# Fitting an antibody to the ATP synthase epsilon chain

How does an antibody grip a surface where greasy side chains lie among charged ones? Covering the first is favorable, while covering the second strips away water that must be compensated. This site on the Desulfurella ATP synthase epsilon chain poses that problem, with valine and leucine on its strands and acidic residues in the adjoining loops.

Target sequence: MEKINCTIVTPEKLIVSKEVDQVIAPGIVGEFGVLPNHVPFISILDVGVVKLFYDNLQDKYVVAGGYLEFDNNVANILCDEVFTKDNVTKEEANKALSELESKLNEEKPNTSEYENINKDLLKYKYILNVLFEGEK

Starting antibody Fv: VH: QVQLVQSGAEVKKPGASVKVSCKAFGYTFTGYAIHWVRQAPGQGLEWVGWIIPETGLTRYAQKFQGRVTMTRDTSISTAYMELSRLRSDDTAVYYCARAVKLNGRYVFDYWGQGTMVTVSS VL: DIQMTQSPSSVSASVGDRVTIACQASQSIGTKLNWYQQRPGKAPQLLIYKASTLQSGVPSRFSGSGSGTDFTLTINSLQPEDFATYYCQQWLIKQYTFGGGTKLEIK

Predicted structure:
Amino acid sequence: MEKINCTIVTPEKLIVSKEVDQVIAPGIVGEFGVLPNHVPFISILDVGVVKLFYDNLQDKYVVAGGYLEFDNNVANILCDEVFTKDNVTKEEANKALSELESKLNEEKPNTSEYENINKDLLKYKYILNVLFEGEK
Amino acid sequence: QVQLVQSGAEVKKPGASVKVSCKAFGYTFTGYAIHWVRQAPGQGLEWVGWIIPETGLTRYAQKFQGRVTMTRDTSISTAYMELSRLRSDDTAVYYCARAVKLNGRYVFDYWGQGTMVTVSS
Amino acid sequence: DIQMTQSPSSVSASVGDRVTIACQASQSIGTKLNWYQQRPGKAPQLLIYKASTLQSGVPSRFSGSGSGTDFTLTINSLQPEDFATYYCQQWLIKQYTFGGGTKLEIK
Repeated sequence: MEKINCTIVTPEKLIVSKEVDQVIAPGIVGEFGVLPNHVPFISILDVGVVKLFYDNLQDKYVVAGGYLEFDNNVANILCDEVFTKDNVTKEEANKALSELESKLNEEKPNTSEYENINKDLLKYKYILNVLFEGEK
Repeated sequence: QVQLVQSGAEVKKPGASVKVSCKAFGYTFTGYAIHWVRQAPGQGLEWVGWIIPETGLTRYAQKFQGRVTMTRDTSISTAYMELSRLRSDDTAVYYCARAVKLNGRYVFDYWGQGTMVTVSS
Repeated sequence: DIQMTQSPSSVSASVGDRVTIACQASQSIGTKLNWYQQRPGKAPQLLIYKASTLQSGVPSRFSGSGSGTDFTLTINSLQPEDFATYYCQQWLIKQYTFGGGTKLEIK
């Protein structure tokens, strides 16, 4: 069975490099999947979750501000922000969420700033719900 | 103590190439991206690109695409930037910088001392 | 592409003065803004990140403020070592755009 060589990077460093069976990514028009031998493409990613499937296991990464390039069974995911359990705490995420909710109440809907704050809110909601679900 | 030490100044003719080195000390070289930033005399800072030392993955500013190549040698903790088909407006100080994430924000926390590249006929 | 505009391009001031430098982004960048100080003949040094957080070792006379599109760097009670060029930088949307710089000169 052919595999995809998947890397996820940020402006700071490599987050992960792994051979996987499938990549699921949050596209701007909806979640999409990539299997081995998919045609070459580039997709802009929305705020959401990248899922890597390998050997009946699944890893999840919360991403914001990125894109996926695919060619010849190589997937390169370049994101401004990538979150894992190792680089953010539940306390930090909850604090950021509270601050953003306060700022959102000060902004008018349908403005650029309102939309940016709302995207940051979604990012932290994904962090809490995906990375820290079931933690007390 | 983190330090980035760059190669010495270079004088080149138009059409030549230059390769600037950046040796890292005091931290795990493969753990952080190296970015390259240049500054023409009397001008501001201009981002050139970055390399992930662990994998060699690179990204370049569109202005330099096709003329710049960034590489590294992890055995000596050294990054390189090569700029080809030099023009007089490539005359600048070229800096390497380490990127880190501080409290959720990306910064260049340590910079090399800079390498002056002069392109003149 | 996000454009970063700094003003003024230069300012003359005396030791002890208070100076404010402005940086404007062409679209909202939240607090994803850094400030760097570059002394003559030296590499830039990180001064402020997250719009308002001082880097370790930076004197308290420096402060940053702003969010969205409008940001300021303020230096209270200028010291001789503060005469330098100051750059804002954003890192949103896979770009690392610097402002044009503000040169702070001794009067």

All structures and binding effects here are model predictions, not experimental findings. Numbering runs sequentially along each chain rather than by an antibody scheme. Each trial makes a swap in the template, the best design so far, and is judged against it.

## The CDR3 loops and target Asp80

Q: Heavy-chain Tyr106 lies against target Thr10, Pro11, Glu12 and Asp80, and hydrogen-bonds to the Asp80 backbone. What does Y106F do?

A: It is predicted to be deleterious, so tyrosine stays. Phenylalanine touches only Pro11, and the backbone hydrogen bond from heavy-chain Lys101 to target Glu12 also disappears. The hydroxyl probably anchors the ring and steadies the surrounding loop.

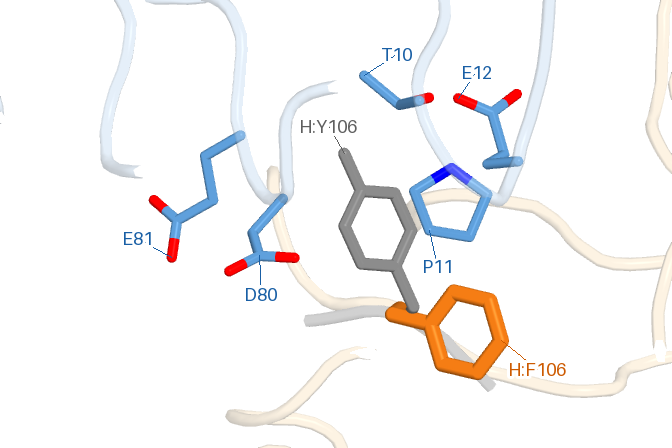
Heavy-chain Y106F, with the old side chain gray, the new one orange, and target Thr10, Pro11, Glu12, Asp80 and Glu81 blue. Throughout, dashed lines are the polar contacts of just the one model drawn; the description keeps to bonds found in a majority of the models.

Q: Light-chain Ile93 hydrogen-bonds through its backbone to target Asp80. How does I93F fare?

A: The prediction is neutral, and the template stands. Phenylalanine keeps that bond, which needs no particular side chain, and reaches target Gly65, while light-chain Trp91 meets target Pro11. Added contact need not mean added affinity.

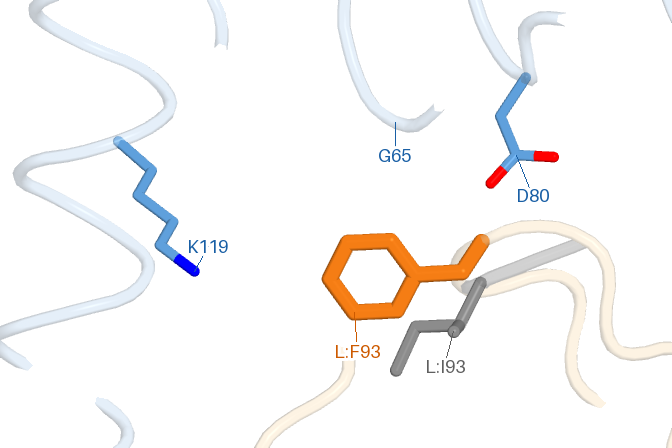
Light-chain I93F beside target Gly65, Asp80 and Lys119.

## The heavy-chain loops and target Val9 to Leu14

Q: Heavy-chain Ile52, in CDR-H2, rests on target Lys13 and Leu14. What follows from I52T?

A: By the model, the variant is far less likely to bind, and it is set aside. It cannot be placed reliably on the target, so its contacts are unknown. Plausibly, a smaller, polar side chain covers Leu14 and the hydrocarbon stem of Lys13 poorly.

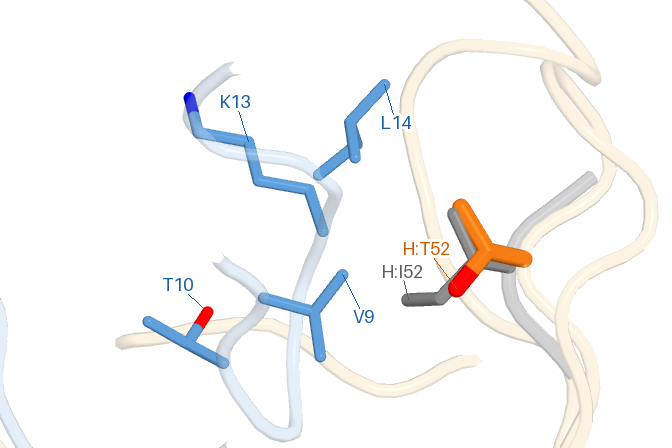
Heavy-chain I52T with target Val9, Thr10, Lys13 and Leu14.

Q: Nearby, heavy-chain Thr55 also touches target Leu14. What about T55V?

A: This swap is predicted to be beneficial and enters the template. Valine keeps the Leu14 contact, and heavy-chain Ile52 now reaches target Val9. Exchanging a hydroxyl for a methyl preserves the shape while probably suiting the greasy neighbor better.

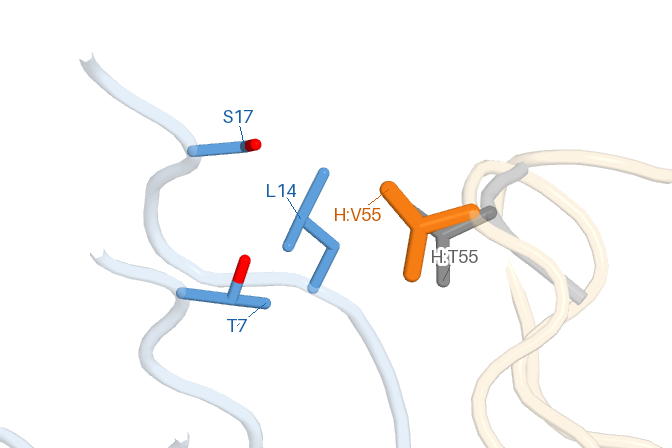
Heavy-chain T55V near target Thr7, Leu14 and Ser17.

Q: Heavy-chain Arg105, in CDR-H3, has no lasting contact with the target. Does R105K matter?

A: It is predicted to be neutral, so arginine remains. Lysine keeps the positive charge and likewise finds no steady partner. Elsewhere, heavy-chain Leu57 picks up target Asn76.

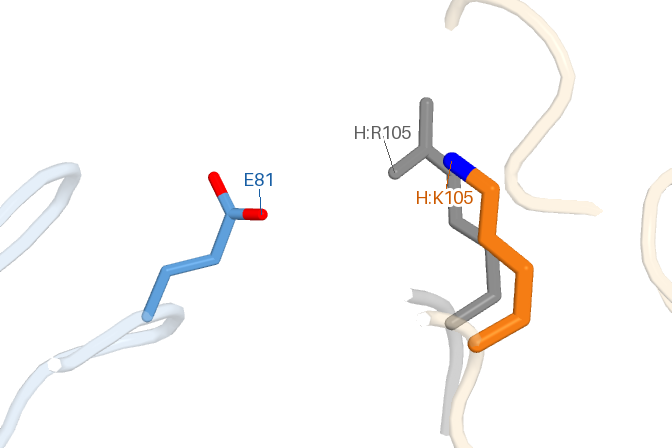
Heavy-chain R105K with target Glu81.

Q: In the same loop, heavy-chain Lys101 makes a backbone hydrogen bond to target Glu12. What happens with K101L?

A: The model finds it strongly deleterious, and lysine stays. The backbone bond survives, so the contacts do not explain the drop. Losing a positive charge near an acidic target loop is one possible cause.

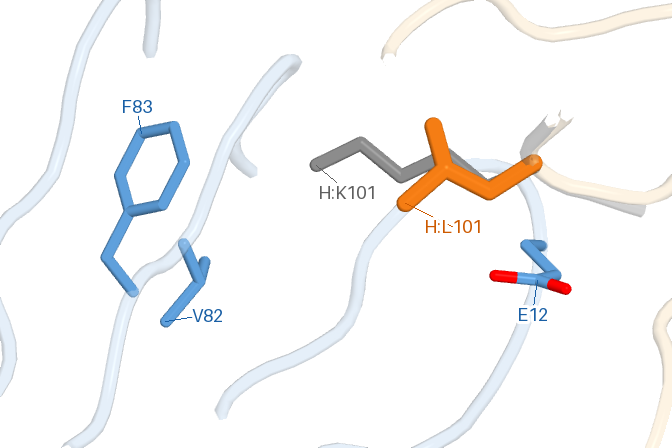
Heavy-chain K101L with target Glu12, Val82 and Phe83.

Q: Heavy-chain Ala33, in CDR-H1, sits against target Glu12, their backbones hydrogen-bonded. How does A33M turn out?

A: Binding becomes far less likely, by the model, and the swap is dropped. Methionine holds Glu12 and adds target Pro11, but heavy-chain His35 loses its hydrogen bond to the Pro11 backbone, and heavy-chain Ile52 leaves target Lys13 and Leu14. The longer side chain seems to wedge the surfaces apart.

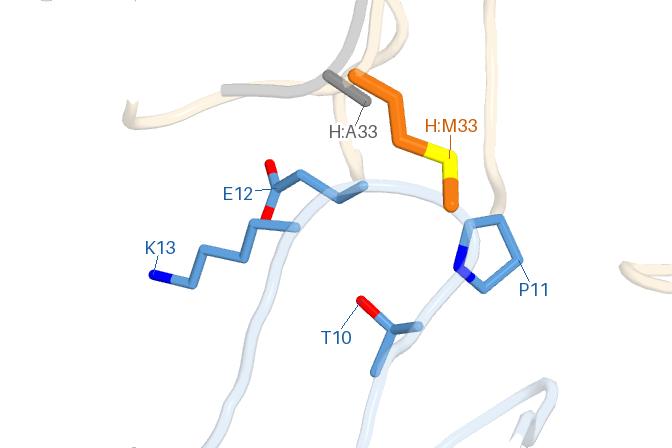
Heavy-chain A33M beside target Thr10, Pro11, Glu12 and Lys13.

Q: Heavy-chain Gly31, also in CDR-H1, only grazes target Glu12 and Lys13. What does G31D bring?

A: Its predicted effect is neutral, leaving the template unchanged. Aspartate stays just as peripheral, probably too exposed to water for its charge to count.

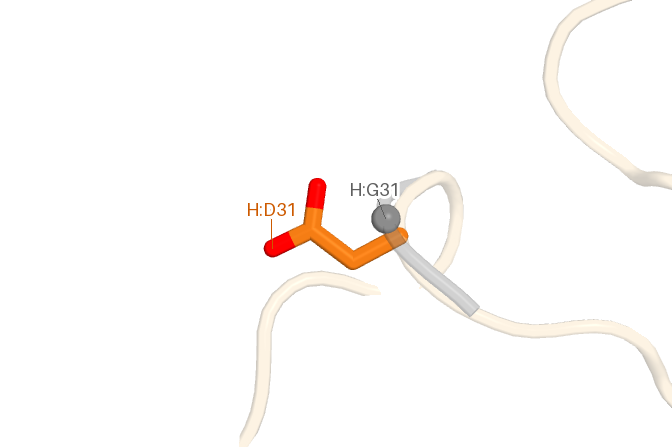
Heavy-chain G31D, with no target residue near enough to draw.

Q: Heavy-chain Glu54, in CDR-H2, leans on target Leu14. What comes of E54W?

A: It is predicted to be strongly deleterious, so glutamate is kept. No trustworthy bound arrangement emerges to show why. Tryptophan may be too bulky here, or the lost charge may matter.

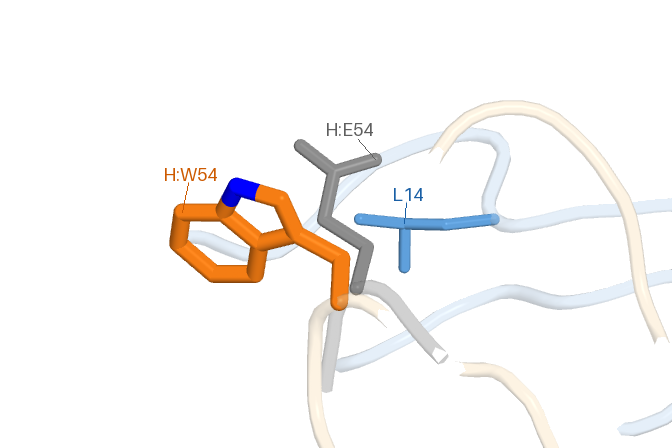
Heavy-chain E54W laid onto the template's pose, with target Leu14.

## CDR-L3 and the heavy-chain rim

Q: Light-chain Tyr96, in CDR-L3, touches target Pro11. What is the effect of Y96V?

A: The variant is more likely to bind, by the model, and becomes the template. Valine makes no steady target contact, so direct interactions do not account for the gain. Perhaps removing the ring eases crowding around Pro11.

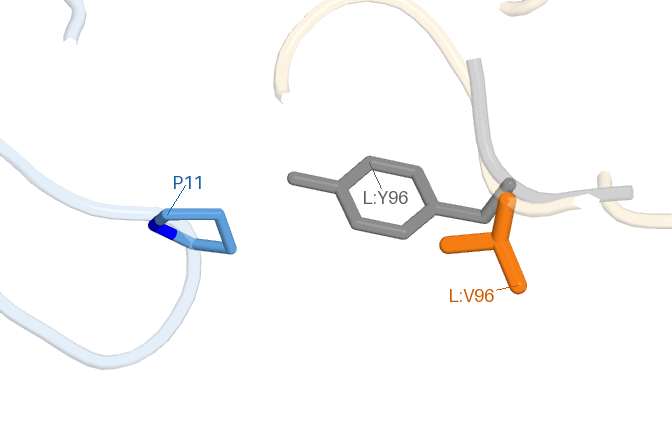
Light-chain Y96V beside target Pro11.

Q: Heavy-chain Gly31 still only brushes target Glu12 and Lys13. How does G31D behave on this template?

A: Again the prediction is neutral, and glycine stays. Aspartate hardly engages either residue. Light-chain Ile93 loses a contact with target Tyr67, at no evident cost.

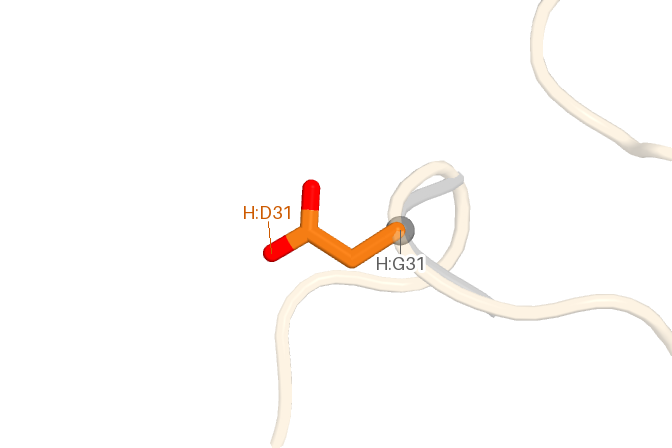
Heavy-chain G31D, with no target residue close enough to show.

Q: Heavy-chain Gly104, in CDR-H3, has no stable target partner. What does G104W change?

A: The variant is about as likely to bind, by the model, and is not carried forward. Tryptophan reaches target Phe83 and Val88, while light-chain Ile93 parts from target Tyr67. The new hydrophobic contact may merely offset the cost of replacing a flexible glycine.

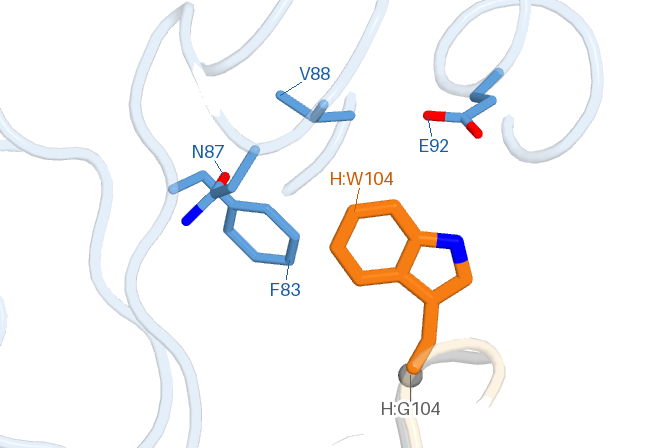
Heavy-chain G104W with target Phe83, Asn87, Val88 and Glu92.

Q: Light-chain Lys94 lies along target Tyr67. How does K94T compare?

A: This trial is predicted to be neutral, so lysine remains. Threonine also touches Tyr67, and heavy-chain Arg105 gains a salt bridge to target Asp80. The Tyr67 contact apparently requires neither length nor charge.

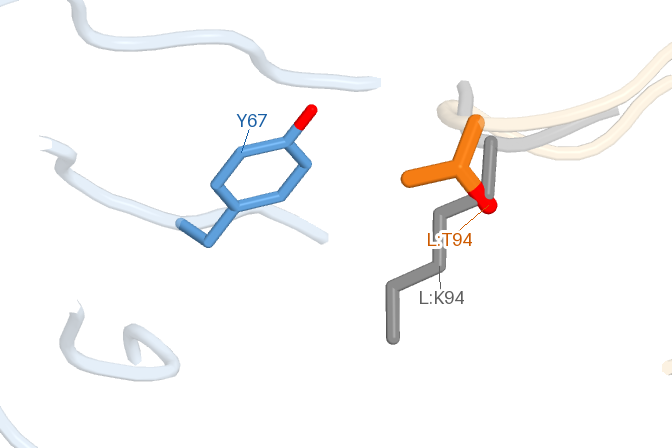
Light-chain K94T beside target Tyr67.

Q: Light-chain Trp91 rests against target Pro11. What does W91I do?

A: It is predicted to be strongly beneficial and joins the template. Isoleucine still meets Pro11. Light-chain Lys32 regains a salt bridge to target Glu81 seen in the starting design, and light-chain Leu92 settles against target Asp80, although light-chain Ile93 loses target Tyr67. A smaller hydrophobic residue probably lets the light chain seat better against this acidic stretch.

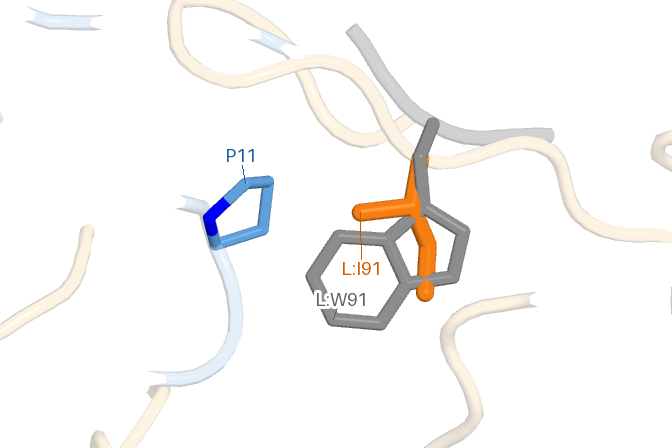
Light-chain W91I beside target Pro11.

## Around target Tyr67, Leu78 and Asp80

Q: Light-chain Ile93 now nestles among target Thr10, Pro11, Leu78, Cys79 and Asp80, keeping its backbone bond to Asp80. What about its isomer, through I93L?

A: By the model, binding is less likely, and isoleucine stays. Leucine keeps the hydrogen bond but trades packing against Asp80 for target Tyr67. Its different branching may fit this niche less well. Since phenylalanine is tolerated on the starting template, that preference may depend on how the loop is seated.

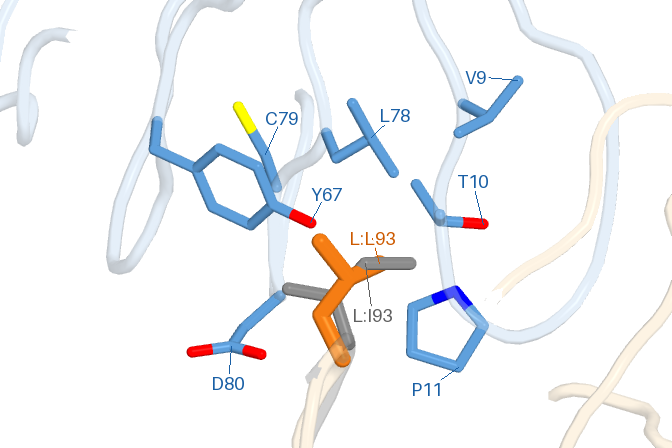
Light-chain I93L among target Val9, Thr10, Pro11, Tyr67, Leu78, Cys79 and Asp80.

Q: Heavy-chain Arg59, in CDR-H2, hydrogen-bonds to target Tyr67, forms a salt bridge with Glu69 and touches Leu78. What follows from R59E?

A: The charge reversal is predicted to be neutral, and the template keeps arginine. Glutamate gives up those interactions and sits near the like charge of Glu69. Meanwhile, heavy-chain Trp50 gains target Val9, and light-chain Ile93 gains target Val9 and Tyr67. This packing may compensate, or the salt bridge may contribute little.

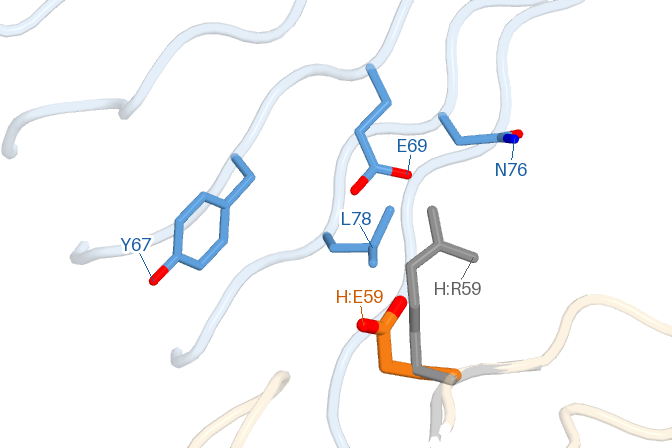
Heavy-chain R59E with target Tyr67, Glu69, Asn76 and Leu78.

Q: Light-chain Leu92 contacts target Asp80. How does L92T fare?

A: The model rates it neutral, so leucine remains. Threonine still touches Asp80, while the salt bridge between light-chain Lys32 and target Glu81 is lost. That suggests the bridge alone does not explain the predicted gain from W91I.

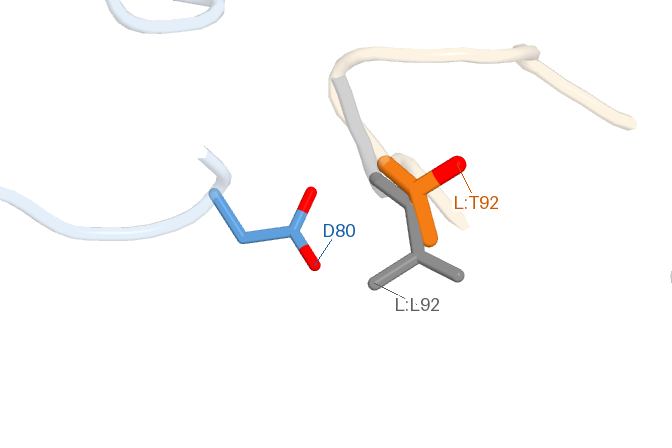
Light-chain L92T beside target Asp80.

## The whole interface

The best design carries heavy-chain T55V and light-chain W91I/Y96V. By the model, it is far more likely to bind than the starting design, and its interface is predicted with confidence.

Its sequence: VH: QVQLVQSGAEVKKPGASVKVSCKAFGYTFTGYAIHWVRQAPGQGLEWVGWIIPEVGLTRYAQKFQGRVTMTRDTSISTAYMELSRLRSDDTAVYYCARAVKLNGRYVFDYWGQGTMVTVSS VL: DIQMTQSPSSVSASVGDRVTIACQASQSIGTKLNWYQQRPGKAPQLLIYKASTLQSGVPSRFSGSGSGTDFTLTINSLQPEDFATYYCQQILIKQVTFGGGTKLEIK

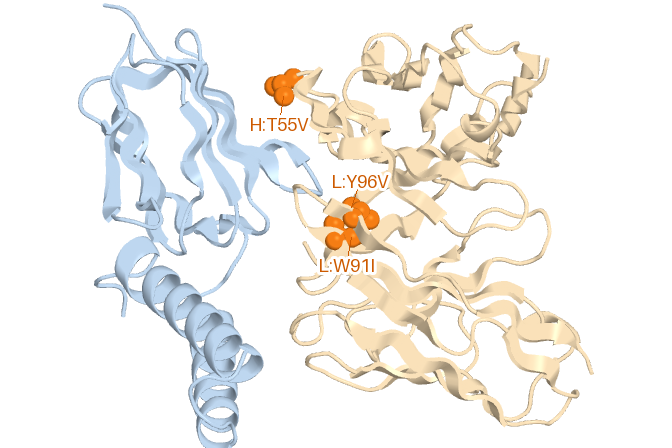
The whole complex, with the target pale blue, the binder pale orange and side chains that differ from the start as orange spheres.

The predictions favor a binder that grips the target's Pro11 and Glu12 loop and neighboring Asp80 through hydrogen bonds involving backbone atoms. Heavy-chain Ala33, His35, Lys101 and Tyr106 supply these, along with light-chain Ile93. On the heavy chain, the preference is for a small residue at 33, lysine over leucine at 101, and tyrosine with its hydroxyl at 106.

Around that center, the predictions favor compact, branched hydrophobic side chains: heavy-chain Ile52 and Val55 over target Leu14, light-chain Ile91 and Val96 in place of aromatic rings near target Pro11, and light-chain Ile93 against target Leu78 to Asp80. Heavy-chain positions 31, 59, 104 and 105 and light-chain positions 92 and 94 tolerate the swaps tried, without predicted gain.

The changes to avoid, by the model, are a small polar residue at heavy-chain 52, added bulk at heavy-chain 33, tryptophan at heavy-chain 54 and leucine at light-chain 93. This target appears to reward a close, uncrowded fit more than extra contacts.